A loop phenylalanine sits in a largely acidic patch of this bacterial DUF2442 domain-containing protein, and a 117-residue nanobody was designed against that patch.

Target: MIPRIKSVKPLEKYMLHVTFDDGRDCLYDVGEDIENIKGYEDLKIIHGLFEQVQLDESRTCVFWNDFIDLPSDAIYEYGKGKAESYE

Starting nanobody: QVQLVESGGGLVQAGGSLRLSCAASGITVSDVNMAWYRQDPGKQRALVARIGRRGATDYDDSVKGRFTISRDNAKNTVHLQMNSLKPEDTAVYYCNAQDASRRTEYWGQGTQVTVSS

Positions run sequentially along each chain, with no antibody numbering scheme. All structures were computed, and each change in binding is a prediction rather than a measurement.

That phenylalanine, the target's F67, was initially surrounded by the binder's N33 from CDR1 and R50, A56 and D58 from CDR2. The binder's CDR3 lay along the target's I37 and K38 and reached toward its acidic helices.

## Trial 1: R50T

With R to T at position 50, predicted affinity slipped. The CDR2 arginine had packed against the target's F67, whereas threonine made no lasting contact, probably for lack of reach. The binder shifted, gaining some packing elsewhere but losing the contacts its N33 and D58 made with F67. The starting design remained the current lead.

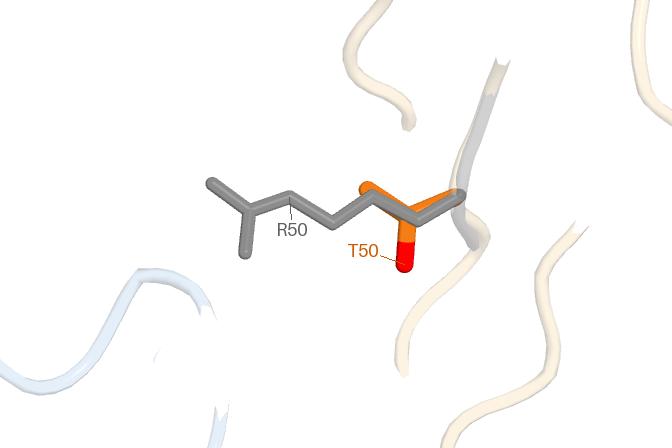
R50T, with the old binder laid onto the new pose and no target residue near enough to draw; close-ups show old side chains in gray, new in orange and target residues in blue. Here and below, any dashes link polar atoms that lie close in one sampled model; a bond that most other predictions lack is treated as absent in the text.

## Trial 2: A56R

The variant with A to R at position 56 had an estimated affinity far below the current lead's. This CDR2 alanine had rested against the target's D66 and F67. Arginine might seem a natural partner for D66, but no reliable complex emerged, suggesting too little room for it.

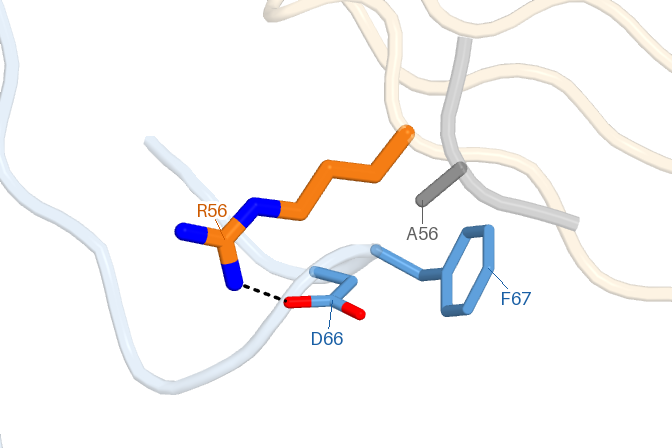
A56R with the target's D66 and F67.

## Trial 3: A100N

For A to N at position 100, the predicted effect on binding was strongly unfavorable. The CDR3 alanine had packed against the target's L70, and with asparagine the binder could not be placed with confidence. A larger, polar group may fit poorly against this hydrophobic spot.

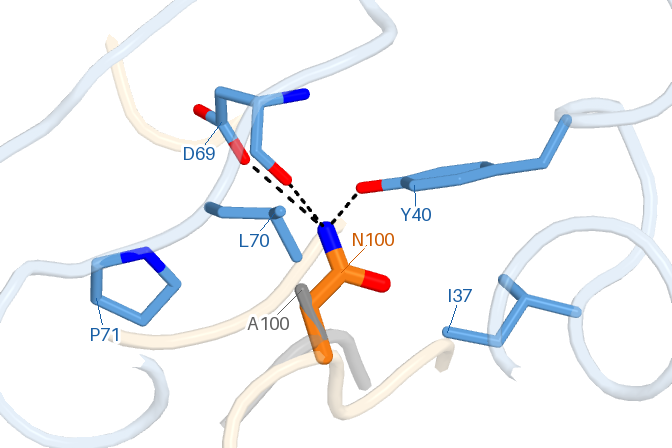
A100N with the target's I37, Y40, D69, L70 and P71.

## Trial 4: R103F

The binder with R to F at position 103 was expected to bind much less avidly than the current lead. This CDR3 arginine had formed salt bridges with the target's E32 and D33, hydrogen-bonded to Y28 and the D29 backbone, and packed against Y78. Phenylalanine offers neither charge nor side-chain hydrogen bonds, which may explain why no dependable pose was found.

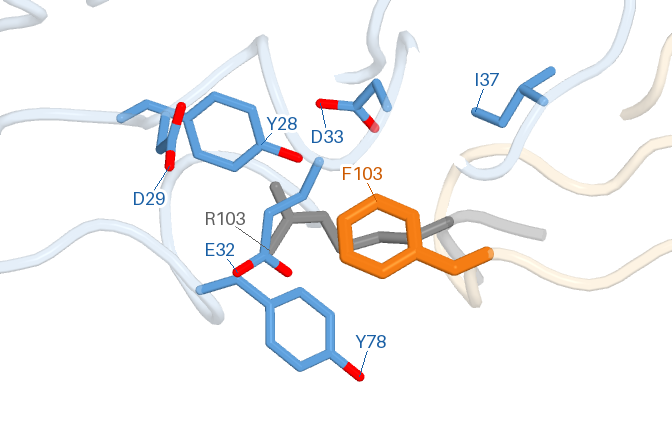
R103F with the target's Y28, D29, E32, D33, I37 and Y78.

## Trial 5: S101E

With S to E at position 101, predicted binding rose. The CDR3 serine had only grazed the target's P71, A74 and Y78. Glutamate packed against P71, and the binder's R50 gained a salt bridge to the target's D42. These gains may have outweighed placing a negative charge near the target's D73. This variant became the current lead.

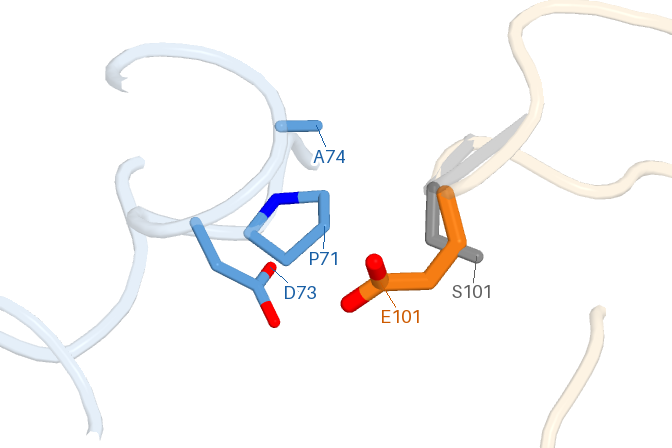
S101E with the target's P71, D73 and A74.

## Trial 6: E105D

Changing E to D at position 105 was predicted to make binding better. Like glutamate, the shorter aspartate packed against the target's I37 and hydrogen-bonded to the K38 backbone. It gave up packing on K38 but added a backbone-to-backbone hydrogen bond with the target's N36, perhaps by letting CDR3 settle closer. The binder's R54 also regained a salt bridge to the target's D56. The edit was carried forward.

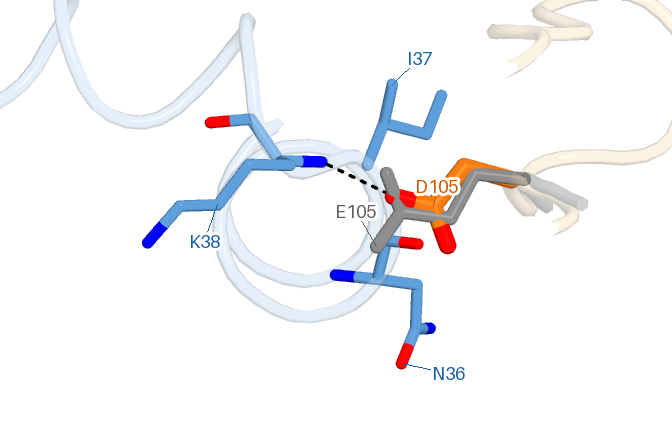
E105D with the target's N36, I37 and K38.

## Trial 7: R50K

With R to K at position 50, modelled affinity was preserved. Lysine lost the salt bridge to the target's D42 but still packed against F67. Given the threonine result, a long side chain reaching that ring seemed to matter more than the salt bridge. The current lead kept arginine.

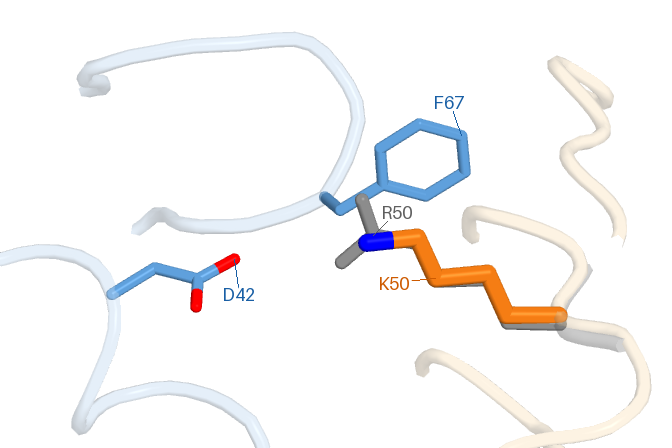
R50K with the target's D42 and F67.

## Trial 8: I51F and E101R

The variant combining I to F at position 51 with E to R at position 101 had a higher estimated affinity than the current lead. In CDR2, position 51 only brushed the target's F67 before and after. At 101, arginine kept the packing on the target's P71, extended it to D73 and A74, and formed salt bridges with D73 and E77. The binder's R54 lost its bridge to the target's D56.

Turning repulsion into attraction is a plausible explanation, but neither edit was tested alone. Both entered the current lead.

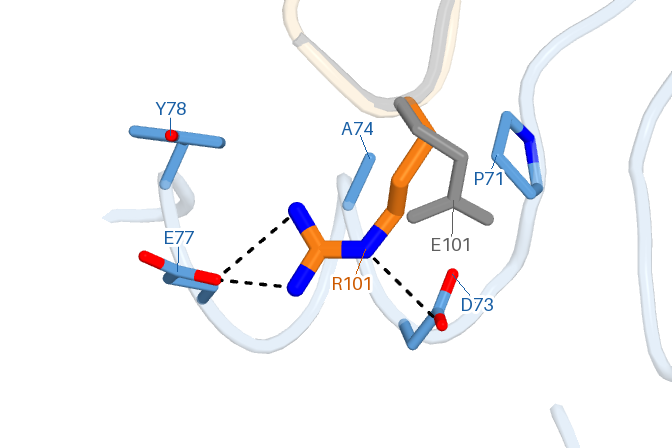
E101R with the target's P71, D73, A74, E77 and Y78.

## Trial 9: R53G and R103S

For R to G at position 53 together with R to S at position 103, the computed verdict was strongly unfavorable. Glycine removed CDR2's salt bridge to the target's D69. Serine hydrogen-bonded to the target's D33 and N36, but lost the D33 salt bridge and the contacts with Y28, D29, E32 and Y78. The binder's R101 also let go of the target's E77. The two edits' shares of the loss could not be separated.

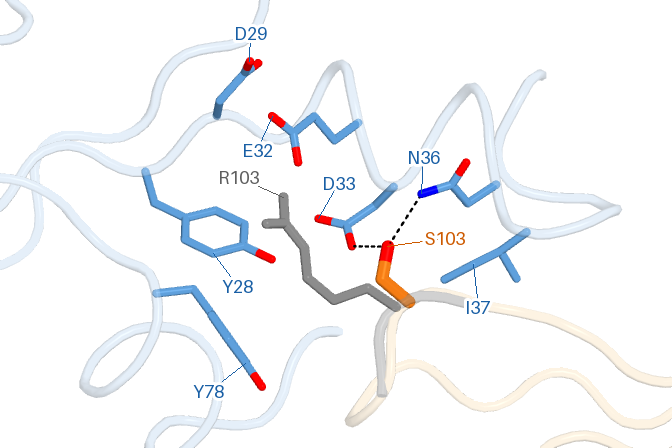
R103S with the target's Y28, D29, E32, D33, N36, I37 and Y78.

## Trial 10: A100V and R103W

The binder with A to V at position 100 and R to W at position 103 was expected to bind less avidly than the current lead. Valine left the target's L70 for I37, Y40 and P71. Tryptophan lay along the target's E32, D33, N36 and I37 and hydrogen-bonded to D33, but lacked arginine's salt bridge and its hold on Y28. The binder's N33 also lost its bond to the target's F67 backbone. The new packing apparently fell short of compensating, though either edit could have been responsible.

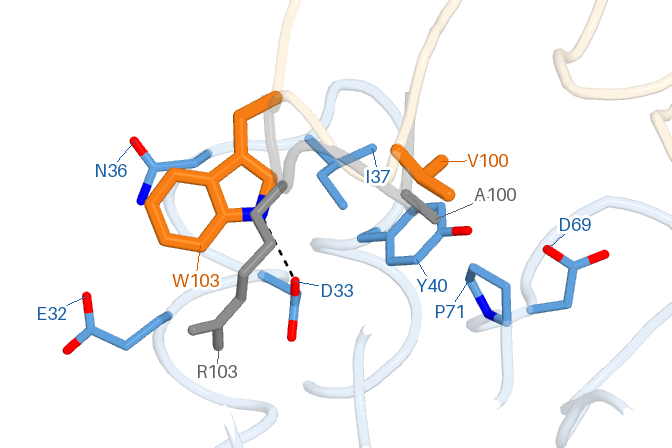
A100V and R103W with the target's E32, D33, N36, I37, Y40, D69 and P71.

## Trial 11: R50K and D58Y

With R to K at position 50 and D to Y at position 58, predicted binding stayed level. Both CDR2 positions packed against the target's F67 before and after, so the added aromatic ring brought no evident advantage. Neither edit was kept.

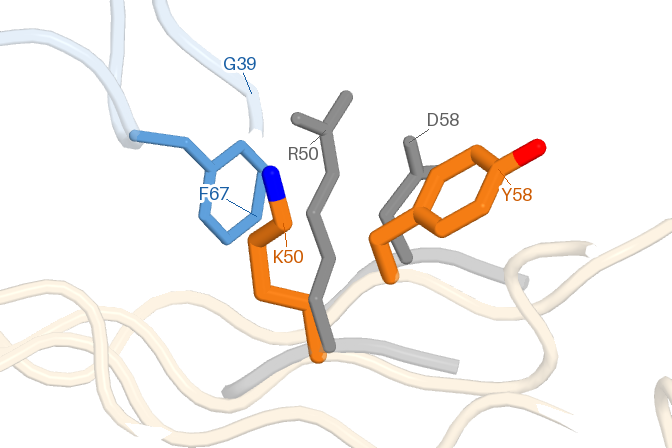
R50K and D58Y with the target's G39 and F67.

## Trial 12: D58S

Changing D to S at position 58 was predicted to leave binding comparable. Serine touched the target's F67, as aspartate and tyrosine had, suggesting that this contact depended little on size or charge. The current lead was unchanged.

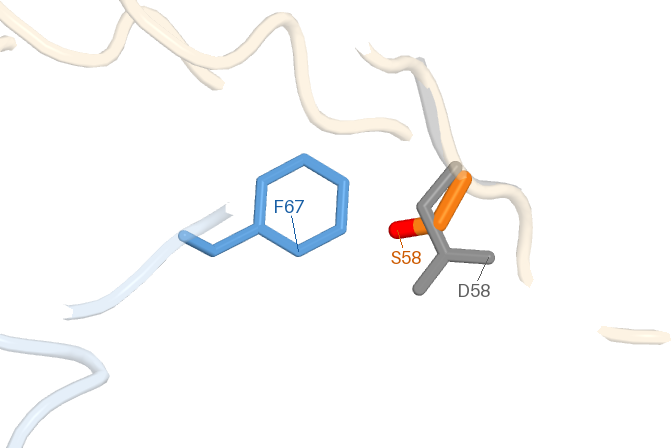
D58S with the target's F67.

## Trial 13: N33V

With N to V at position 33, computed affinity held steady. This CDR1 residue traded a hydrogen bond to the target's F67 backbone for packing against the same residue. The binder's Q98 switched its hydrogen bond from the target's K38 backbone to that of F67, possibly filling the vacancy. The current lead kept asparagine.

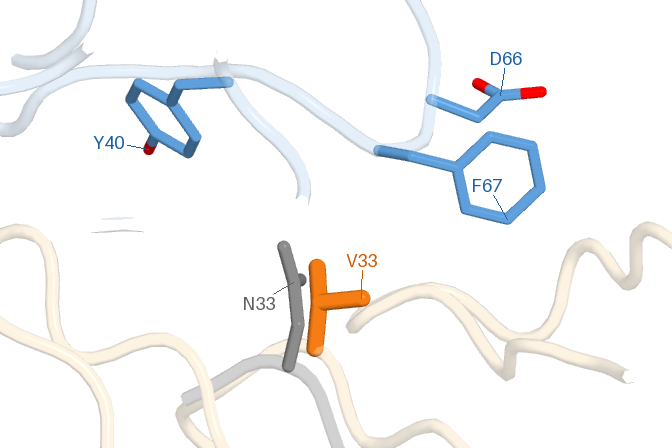
N33V with the target's Y40, D66 and F67.

## Trial 14: R53F

The variant with R to F at position 53 had an estimated affinity far below the current lead's. Phenylalanine touched the target's D69 but could not replace the salt bridge, and the binder's R101 lost its contacts with the target's A74 and E77. With no second edit involved, this pointed to a need for positive charge opposite D69.

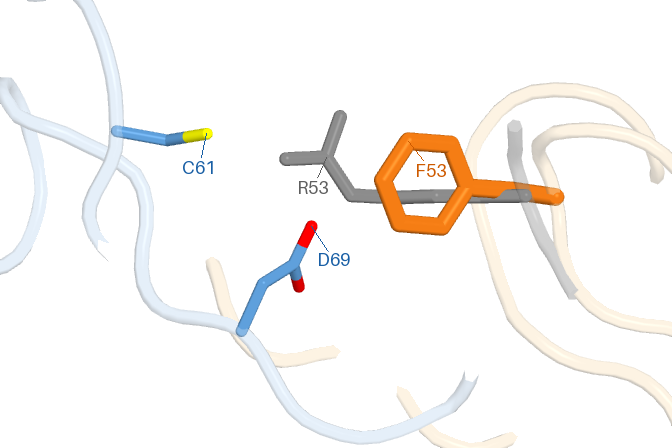
R53F with the target's C61 and D69.

## Trial 15: Q98Y

For Q to Y at position 98, the binding prediction was strongly unfavorable. The CDR3 glutamine had packed against the target's I37 and hydrogen-bonded to the K38 backbone. Tyrosine packed against N36 and I37 without that bond. The binder's A100 and R101 came away from the target's L70 and P71, suggesting that the bulky ring displaced the loop.

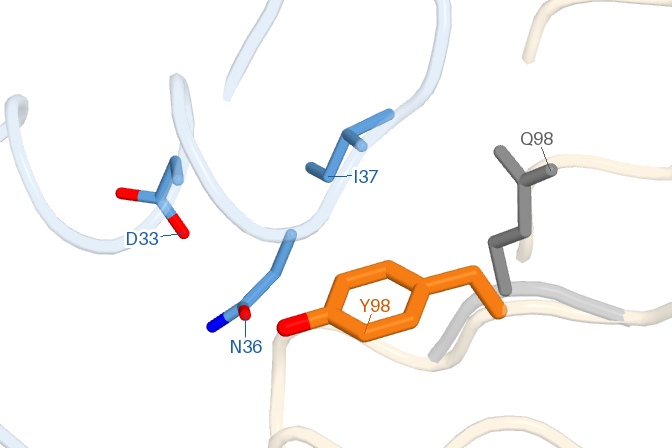
Q98Y with the target's D33, N36 and I37, the old binder laid onto the new pose.

## Trial 16: R54L

The binder with R to L at position 54 was expected to bind about as avidly as the current lead. By then this CDR2 arginine only skimmed the target's F63 and D69, so little was lost when leucine made no consistent contact. The edit was not kept.

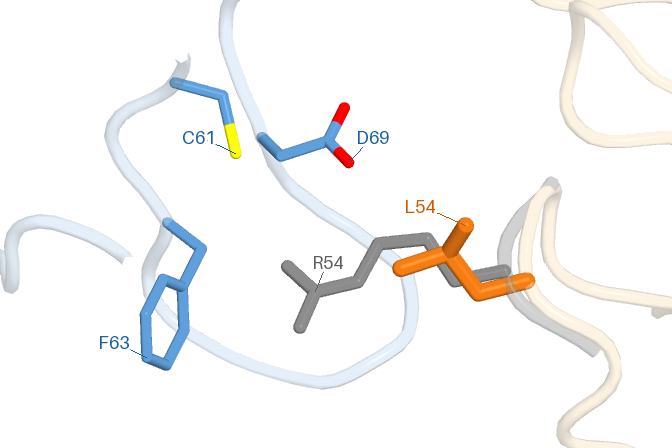
R54L with the target's C61, F63 and D69.

## What this target wants

The best design came from trial 8 and differed from the start by I51F, S101R and E105D. It had a confidently modelled interface and was predicted to bind far better than the starting nanobody.

Final nanobody: QVQLVESGGGLVQAGGSLRLSCAASGITVSDVNMAWYRQDPGKQRALVARFGRRGATDYDDSVKGRFTISRDNAKNTVHLQMNSLKPEDTAVYYCNAQDARRRTDYWGQGTQVTVSS

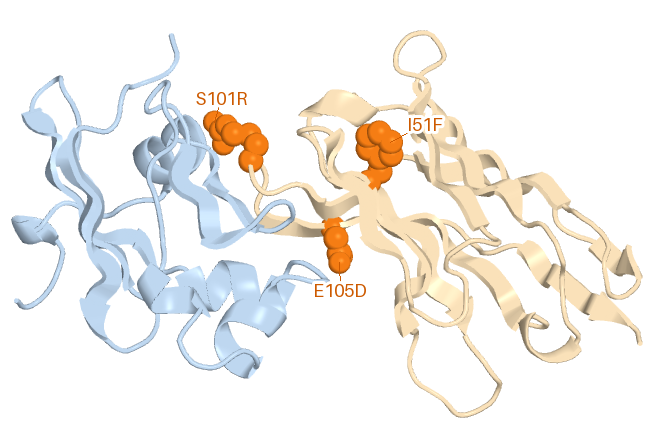
The final complex, with the target in pale blue, the binder in pale orange and side chains that differ from the start as orange spheres.

The predictions favor arginines facing the target's acidic groups: the binder's R53 at D69, and its R103 at D33 and Y28. The binder's R101, reaching P71, D73 and E77, fits that pattern, although it arrived together with F51.

Along the target's N36 to K38 stretch, they favor compact polar residues that can bond to backbone, namely the binder's Q98 and D105. Around the target's F67, they favor a long arginine or lysine at binder position 50, while positions 33 and 58, like the peripheral 54, tolerated the substitutions tried.

Alanine was preferred at binder positions 56 and 100, which appear to be tight spots. The predictions argue against enlarging those residues, shortening position 50, putting a bulky ring at 98, or trading the charge at 53 or 103 for aromatic packing.